# Pairing a minibinder with a strand of an alpha/beta hydrolase fold protein

An exposed β-strand poses a chemical problem in two parts. Its backbone offers hydrogen bonds to a neighbouring strand, while its side chains, a mix of greasy and polar groups, call for a matching surface. The target here was an alpha/beta hydrolase fold-3 domain-containing protein from malvids, possibly just one domain of it, and the binder was a 64-residue miniprotein.

Target: MEEASERITQHFSTVLLINKDGHVDRFMGTDTVPPSVDPASSVLSKDVVVSTEPAISVRLYLPNNPPPSSLKLPVLVYFHGGGFIIETTASPTYHNYLSALAPEARVIIVSVEYRLAPEHPLPAAYDDSWAAIKWVRAHFQGLGDEEWLNDHADLTRVYFGGDSAGRTLLTTWDFDTGSVLFLPPLLS

Starting binder: MSEEEKEKRRENLKKLKEIAESGKPITIEEALELVKRYDGNLLLSIDSKGRLYPAKEYYELYLQ

Predicted structure:
Amino acid sequence: MEEASERITQHFSTVLLINKDGHVDRFMGTDTVPPSVDPASSVLSKDVVVSTEPAISVRLYLPNNPPPSSLKLPVLVYFHGGGFIIETTASPTYHNYLSALAPEARVIIVSVEYRLAPEHPLPAAYDDSWAAIKWVRAHFQGLGDEEWLNDHADLTRVYFGGDSAGRTLLTTWDFDTGSVLFLPPLLS
Amino acid sequence: MSEEEKEKRRENLKKLKEIAESGKPITIEEALELVKRYDGNLLLSIDSKGRLYPAKEYYELYLQ
Repeated sequence: MEEASERITQHFSTVLLINKDGHVDRFMGTDTVPPSVDPASSVLSKDVVVSTEPAISVRLYLPNNPPPSSLKLPVLVYFHGGGFIIETTASPTYHNYLSALAPEARVIIVSVEYRLAPEHPLPAAYDDSWAAIKWVRAHFQGLGDEEWLNDHADLTRVYFGGDSAGRTLLTTWDFDTGSVLFLPPLLS
Repeated sequence: MSEEEKEKRRENLKKLKEIAESGKPITIEEALELVKRYDGNLLLSIDSKGRLYPAKEYYELYLQ
């Protein structure tokens, strides 16, 4: 009785409809904000394709106060929340948060667009997120073509962050506490 | 649609409504299983702690 009574007093929001044909209608996490292209902004951002099959992309954030120079910045790879079922890199909550964080902390941010359930069940989100990490690591090895990382990132200083489901993703990979490591490529 | 098929569909929706009325949270994987088992749409709600619940309000329109 206590759990049913507790539920009666809780606030609920409709989040998604799973149709019997497999189609999913979402009612939360669907708003989007485009990347910042305003040269007067304290931060620049852009969407970059990591892979086309599977479709994996990131939104990059580059501090612009002062404008980018030959001085290199650390990198934060960020994994958004939403229970693996809602939100995107373009969601206002995450875009606005990271747009403020990048210039305040003086870091380049790589916000990972991983595929969502139920259309792409787990471990798809984990696989996509790992692919994004490997894509960043490739730039440390001189094998990446993303100019913001090549020109402005200190890839010896890479940090990982996330909230909610994004934090759960981080527990999958063995990162040092309080420090940042690029994990070596998995050999097979 | 036969009268027996209509009755089966109504019974499945009634079962989904009963599950929603239990007030128990489910995982997204469990939600997919319910959709398949009862051959019916499933509307999900989320609480302030991120827990998912079948939304009982959805079934009120179909069982009137």

All structures, and all gains, losses and ties described here, were computed rather than measured.

At the start, binder residues Leu42 to Asp47 ran along the target's Ser13 to Asn19 strand, and the binder's second helix met target Ile18, Lys20, Ile85, Ala117 and Pro118. Each variant was built on, and compared with, the best design so far, called the incumbent.

## Leu32 to Ile, Asn41 to His

Changing Leu32 to Ile and Asn41 to His gave a far poorer predicted binder. In the second helix, Ile32 kept target Pro118 but lost Ile18. The loop residue His41 added contacts with target Asn19 and Lys20, while binder Ile46 drew away from target Ser13 and Met28. The interface appeared to shift, and neither edit could be blamed alone.

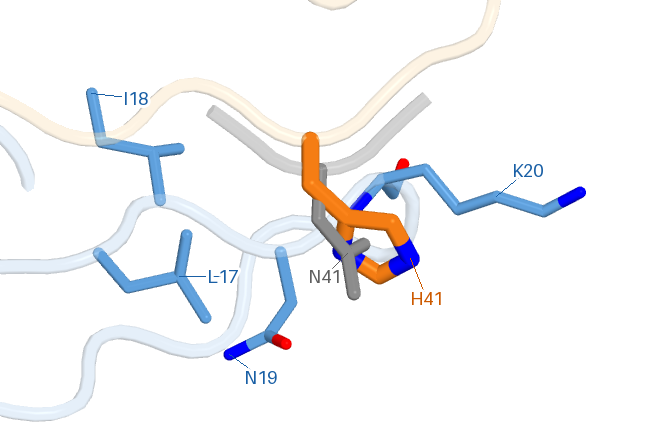
Asn41 to His beside target Asn19 and Lys20, with the old side chain gray, the new one orange and target residues blue. These views use one predicted model apiece and draw its polar contacts as dashes; only those that persist from model to model count as bonds in the text.

## Val35 to Met, Arg51 to Ser, Tyr53 to Asp

Together, Val35 to Met, Arg51 to Ser and Tyr53 to Asp were predicted to impair binding severely, leaving no reliable model of the complex. Val35 had rested against target Ile18 and Lys20, Tyr53 against Phe12, and Arg51 had only grazed Gln10. Crowding by methionine or loss of the aromatic contact could have been responsible.

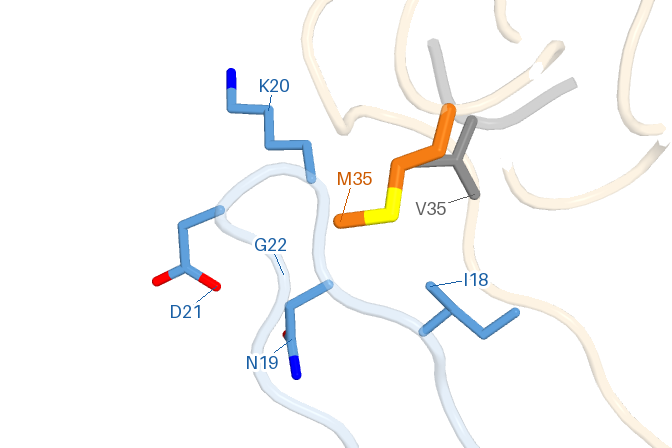
Val35 to Met near target Ile18 and Lys20, with the variant laid onto the earlier design's pose.

## Gly23 to Asp, Leu43 to Ile, Leu44 to Arg

With Gly23 changed to Asp, Leu43 to Ile and Leu44 to Arg, predicted affinity was much lower and the binder's placement uncertain. Gly23 lay outside the interface, but both leucines belonged to the pairing strand: Leu43 touched target Thr14 and Leu17, and Leu44 touched Leu16. A charge in that last greasy contact was a plausible liability, though not an isolated one.

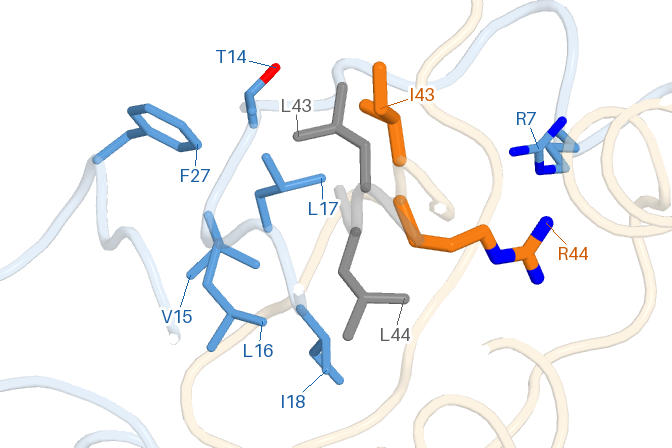
Leu44 to Arg and Leu43 to Ile along target Thr14 to Ile18, with the variant laid onto the earlier design's pose.

## Leu43 to Asp, Ser48 to Asp, Pro54 to Leu

The combination of Leu43 to Asp, Ser48 to Asp and Pro54 to Leu was expected to hurt greatly. No dependable binding mode emerged. Ser48 had only brushed target His11, and Pro54 had no lasting target contact, so suspicion fell on the carboxylate that replaced leucine beside hydrophobic target Leu17.

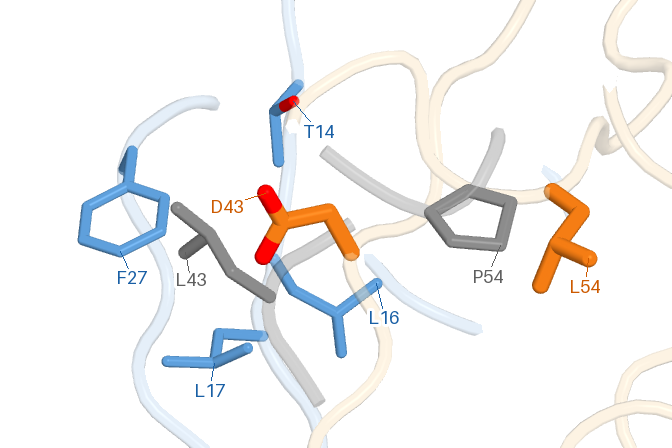
Leu43 to Asp and Pro54 to Leu, with target Thr14, Leu16, Leu17 and Phe27.

## Leu32 to Arg

Leu32 to Arg was predicted to improve binding, and this variant became the incumbent. Leucine had touched target Ile18 and Pro118, whereas arginine lay against Pro118 and Pro121. Its long aliphatic stem probably suited the proline rings while its charged tip could stay solvated. Since Arg32 also gave up Ile18, that loss alone was unlikely to explain the earlier Ile32 variant.

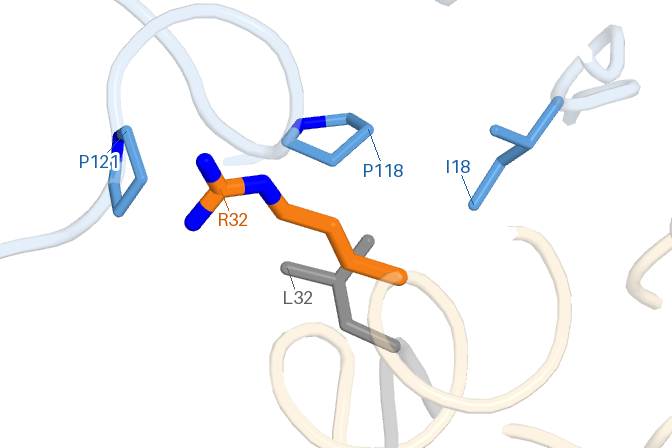
Leu32 to Arg among target Ile18, Pro118 and Pro121.

## Leu44 to Gly

After Leu44 to Gly, the design was far less likely to bind, by the model, and could not be placed with confidence. Leu44 had made backbone hydrogen bonds with target Val15 and Leu16 and set its side chain against Leu16. Glycine can form the same bonds, but it removes the hydrophobic contact and favors strands poorly, which probably undermined the pairing.

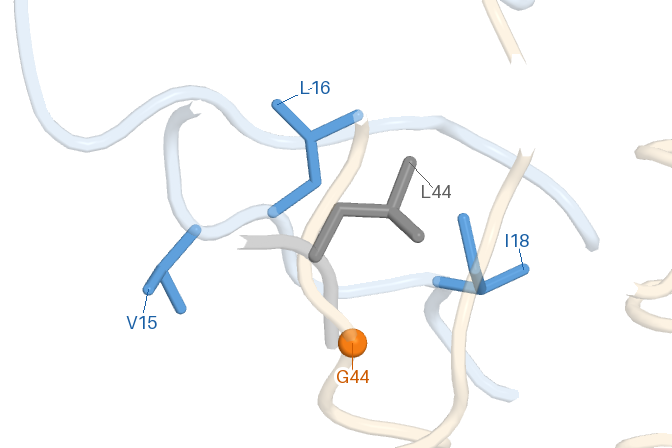
Leu44 to Gly opposite target Val15, Leu16 and Ile18.

## Ile28 to Met, Leu43 to Met

Replacing both Ile28 and Leu43 with Met lowered predicted affinity. In the second helix, Met28 kept target Ile85 and Pro118 and traded Ala117 for Leu16. Met43 kept target Thr14 and Leu17 and also reached Phe27. The contacts did not explain the decline, although ordering flexible methionines may cost more than their reach repays.

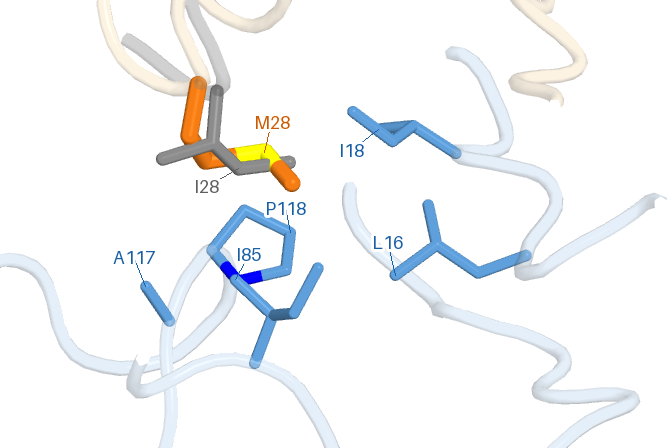
Ile28 to Met near target Leu16, Ile85, Ala117 and Pro118.

## Arg9 to Phe, Ser48 to Val, Leu52 to Ile

A much poorer predicted binder resulted from Arg9 to Phe, Ser48 to Val and Leu52 to Ile, and it had no trustworthy position on the target. Removing Arg9 should have relieved repulsion from target Lys20, but any benefit was hidden. Leu52, in the second strand, had leaned on target Ile85, and isoleucine's earlier branch may have fitted badly there. The cause remained unresolved.

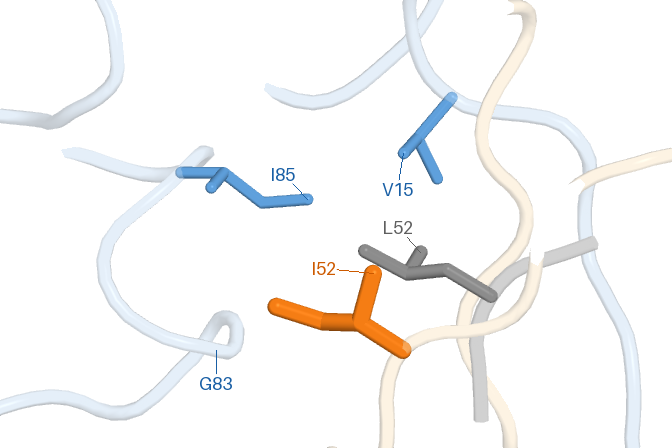
Leu52 to Ile near target Val15, Gly83 and Ile85.

## Glu29 to Ile, Asp39 to Ser, Leu43 to Phe

Glu29 to Ile, Asp39 to Ser and Leu43 to Phe were jointly expected to hurt badly, with no credible complex to inspect. The two acids had made only glancing contact with target Leu122 and Lys20, respectively. Leu43 had been more closely engaged, against target Thr14 and Leu17.

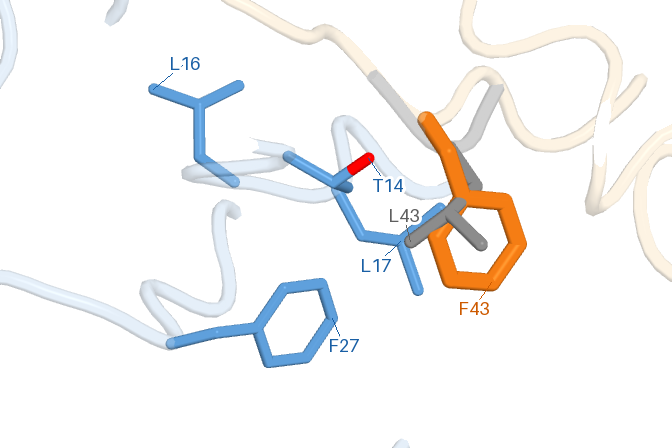
Leu43 to Phe with target Thr14, Leu16, Leu17 and Phe27.

## Leu43 to Phe

On its own, Leu43 to Phe was also predicted to impair binding severely, again without a reliable arrangement of the chains. This edit was therefore enough to account for the previous result. Hydrophobicity alone did not suffice beside target Thr14 and Leu17, where a rigid ring was probably the wrong size or shape.

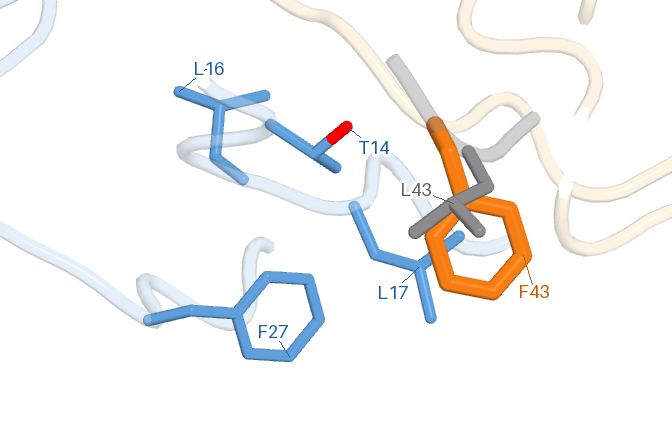
Leu43 to Phe as a single edit, near target Thr14 and Leu17.

## Gly40 to Gln, Ser48 to Glu

Predicted affinity was higher with Gly40 changed to Gln and Ser48 to Glu, and both loop edits were carried forward. Glu48 hydrogen-bonded to the backbone of target His11, which serine had only skimmed, while Gln40 stayed at the margin near target Lys20. Binder Arg9 also no longer sat close to the like charge of Lys20. Either the new bond or the eased repulsion may have contributed.

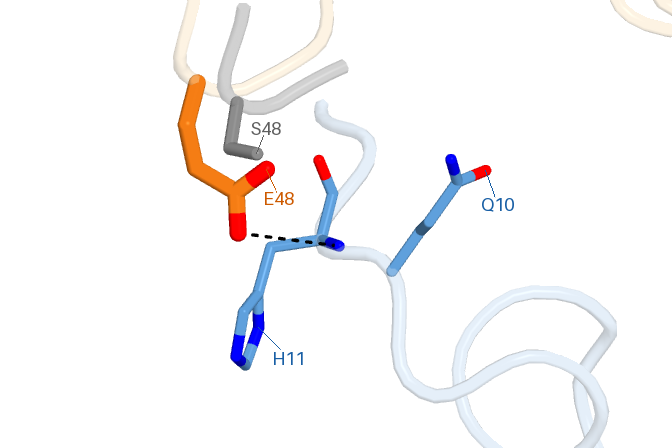
Ser48 to Glu beside target Gln10 and His11.

## Leu42 to Val, Ser45 to Asp, Ala55 to Asp

Leu42 to Val, Ser45 to Asp and Ala55 to Asp made a better predicted binder, which became the incumbent. Val42 preserved the backbone bond to target Ile18, and valine is well suited to strands. Asp45 stayed against target Phe12 and gained a hydrogen bond to Thr14, which Asp55 approached only lightly. A carboxylate is a natural partner for threonine's hydroxyl, but the credit could not be divided among the edits.

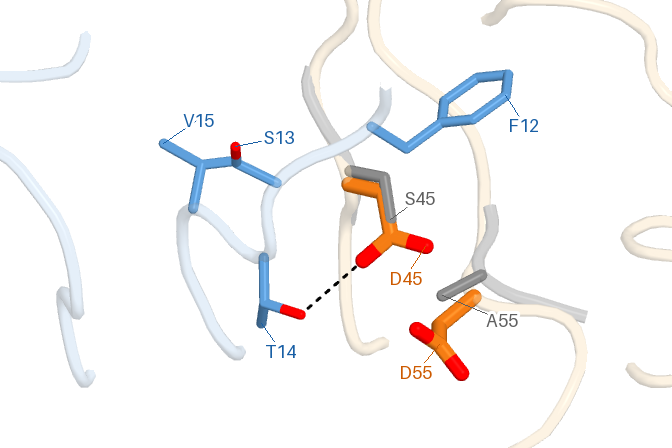
Ser45 to Asp and Ala55 to Asp along target Phe12 to Val15.

## Asp39 to Lys, Asn41 to Leu, Glu48 to Asp

The variant carrying Asp39 to Lys, Asn41 to Leu and Glu48 to Asp was much less likely to bind, by the model, and its docking was unreliable. In the incumbent, Asp39 formed a salt bridge with target Lys20, so lysine presumably turned attraction into repulsion. Leu41 also removed a polar group beside target Asn19 and the Lys20 backbone. Glu48 by then only grazed target His11.

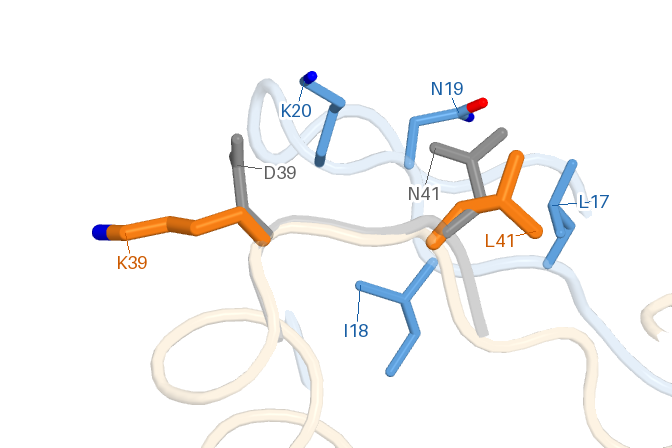
Asn41 to Leu and Asp39 to Lys near target Asn19 and Lys20, with the variant laid onto the earlier design's pose.

## Asn41 to Asp

Asn41 to Asp left predicted affinity essentially unchanged, so the incumbent stayed. Aspartate, nearly the same shape as asparagine, kept both the contact with target Asn19 and the hydrogen bond to the Lys20 backbone. The added charge brought no evident benefit.

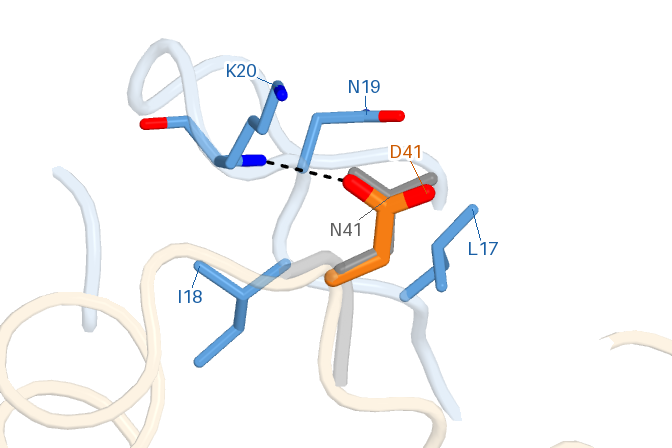
Asn41 to Asp beside target Asn19 and Lys20.

## Asn41 to His, Ile46 to Val, Glu48 to Lys

Asn41 to His, Ile46 to Val and Glu48 to Lys were expected to hurt as a set. His41 added contact with target Lys20, Val46 retained target Ser13, Val15 and Met28, and Lys48 lost the light touch on His11. These small differences gave no clear explanation. Valine may have filled the space less well, and both variants containing His41 had now fared worse, though neither isolated it.

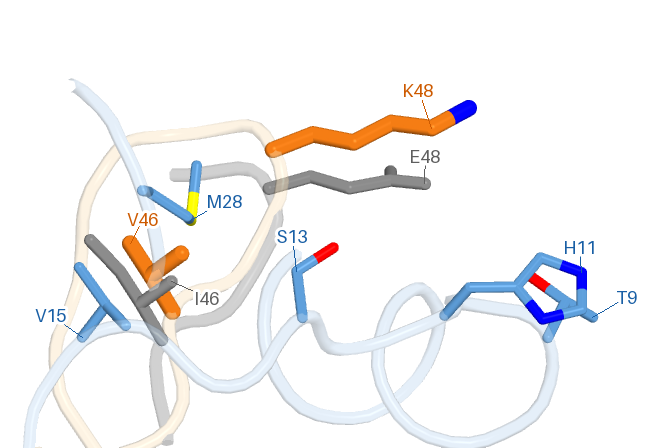
Ile46 to Val and Glu48 to Lys near target His11, Ser13, Val15 and Met28.

## Tyr58 to Phe, Leu61 to Glu

Tyr58 to Phe with Leu61 to Glu, both in the third helix, gave a roughly equal predicted binder and was not kept. Phe58 touched target Leu17 more lightly than tyrosine had, and position 61 stayed clear of the target. This edge of the interface seemed tolerant.

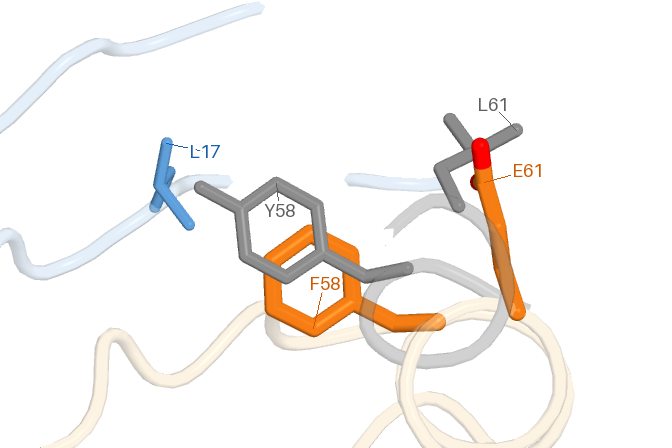
Tyr58 to Phe and Leu61 to Glu, with target Leu17.

## Glu48 to Ser, Lys49 to Tyr

Glu48 to Ser and Lys49 to Tyr were expected neither to help nor to hurt, and the incumbent remained. Like glutamate, Ser48 merely brushed target His11, and position 49 made no persistent target contact. The tie suggested that Glu48 was not essential in this background.

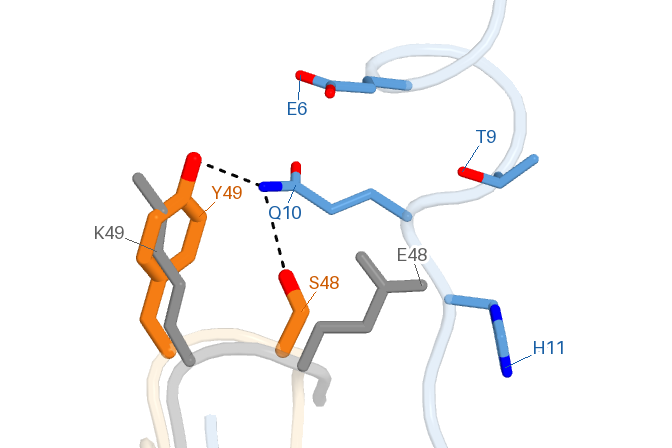
Glu48 to Ser and Lys49 to Tyr near target Gln10 and His11.

## The resulting design

The best design carried Leu32 to Arg, Gly40 to Gln, Leu42 to Val, Ser45 to Asp, Ser48 to Glu and Ala55 to Asp. It was a far better predicted binder than the start, with a confidently modelled interface in which Arg32 also hydrogen-bonded to the backbone of target Pro118.

Final binder: MSEEEKEKRRENLKKLKEIAESGKPITIEEARELVKRYDQNVLLDIDEKGRLYPDKEYYELYLQ

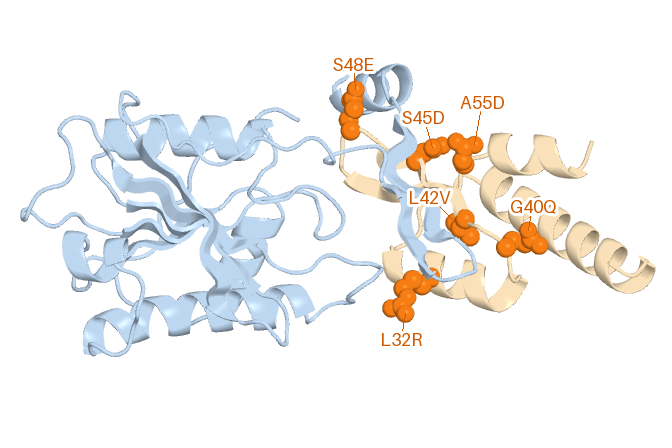
The whole final complex, with the target pale blue, the binder pale orange and side chains that differ from the start as orange spheres.

## What this target wants from a binder

The predictions favored a binder strand whose positions 42, 44 and 46 paired through the backbone with target Ile18, Leu16, Val15 and Ser13. Aliphatic side chains carried this core: Leu43 against target Thr14 and Leu17, Leu44 against Leu16, and Ile46 against Val15 and Met28. Around it, the best design kept binder Ile28 and Leu52 on target Ile85, Val35 on Ile18, and Tyr53 on Phe12.

At the rim, the predictions favored polar partners. Arg32 by the target's Pro118 loop was the only gain traced to a single edit. The best design also had Asp39 facing target Lys20 and Asp45 facing Thr14, and either Asn or Asp served at binder position 41. Positions 48, 49, 58 and 61 appeared to allow some freedom.

The clearest things to avoid were Phe at binder position 43 and Gly at 44. Evidence from combined edits also argued, less firmly, against charges at those two positions, methionines at 28 and 43, larger residues at 41, and a positive charge facing target Lys20.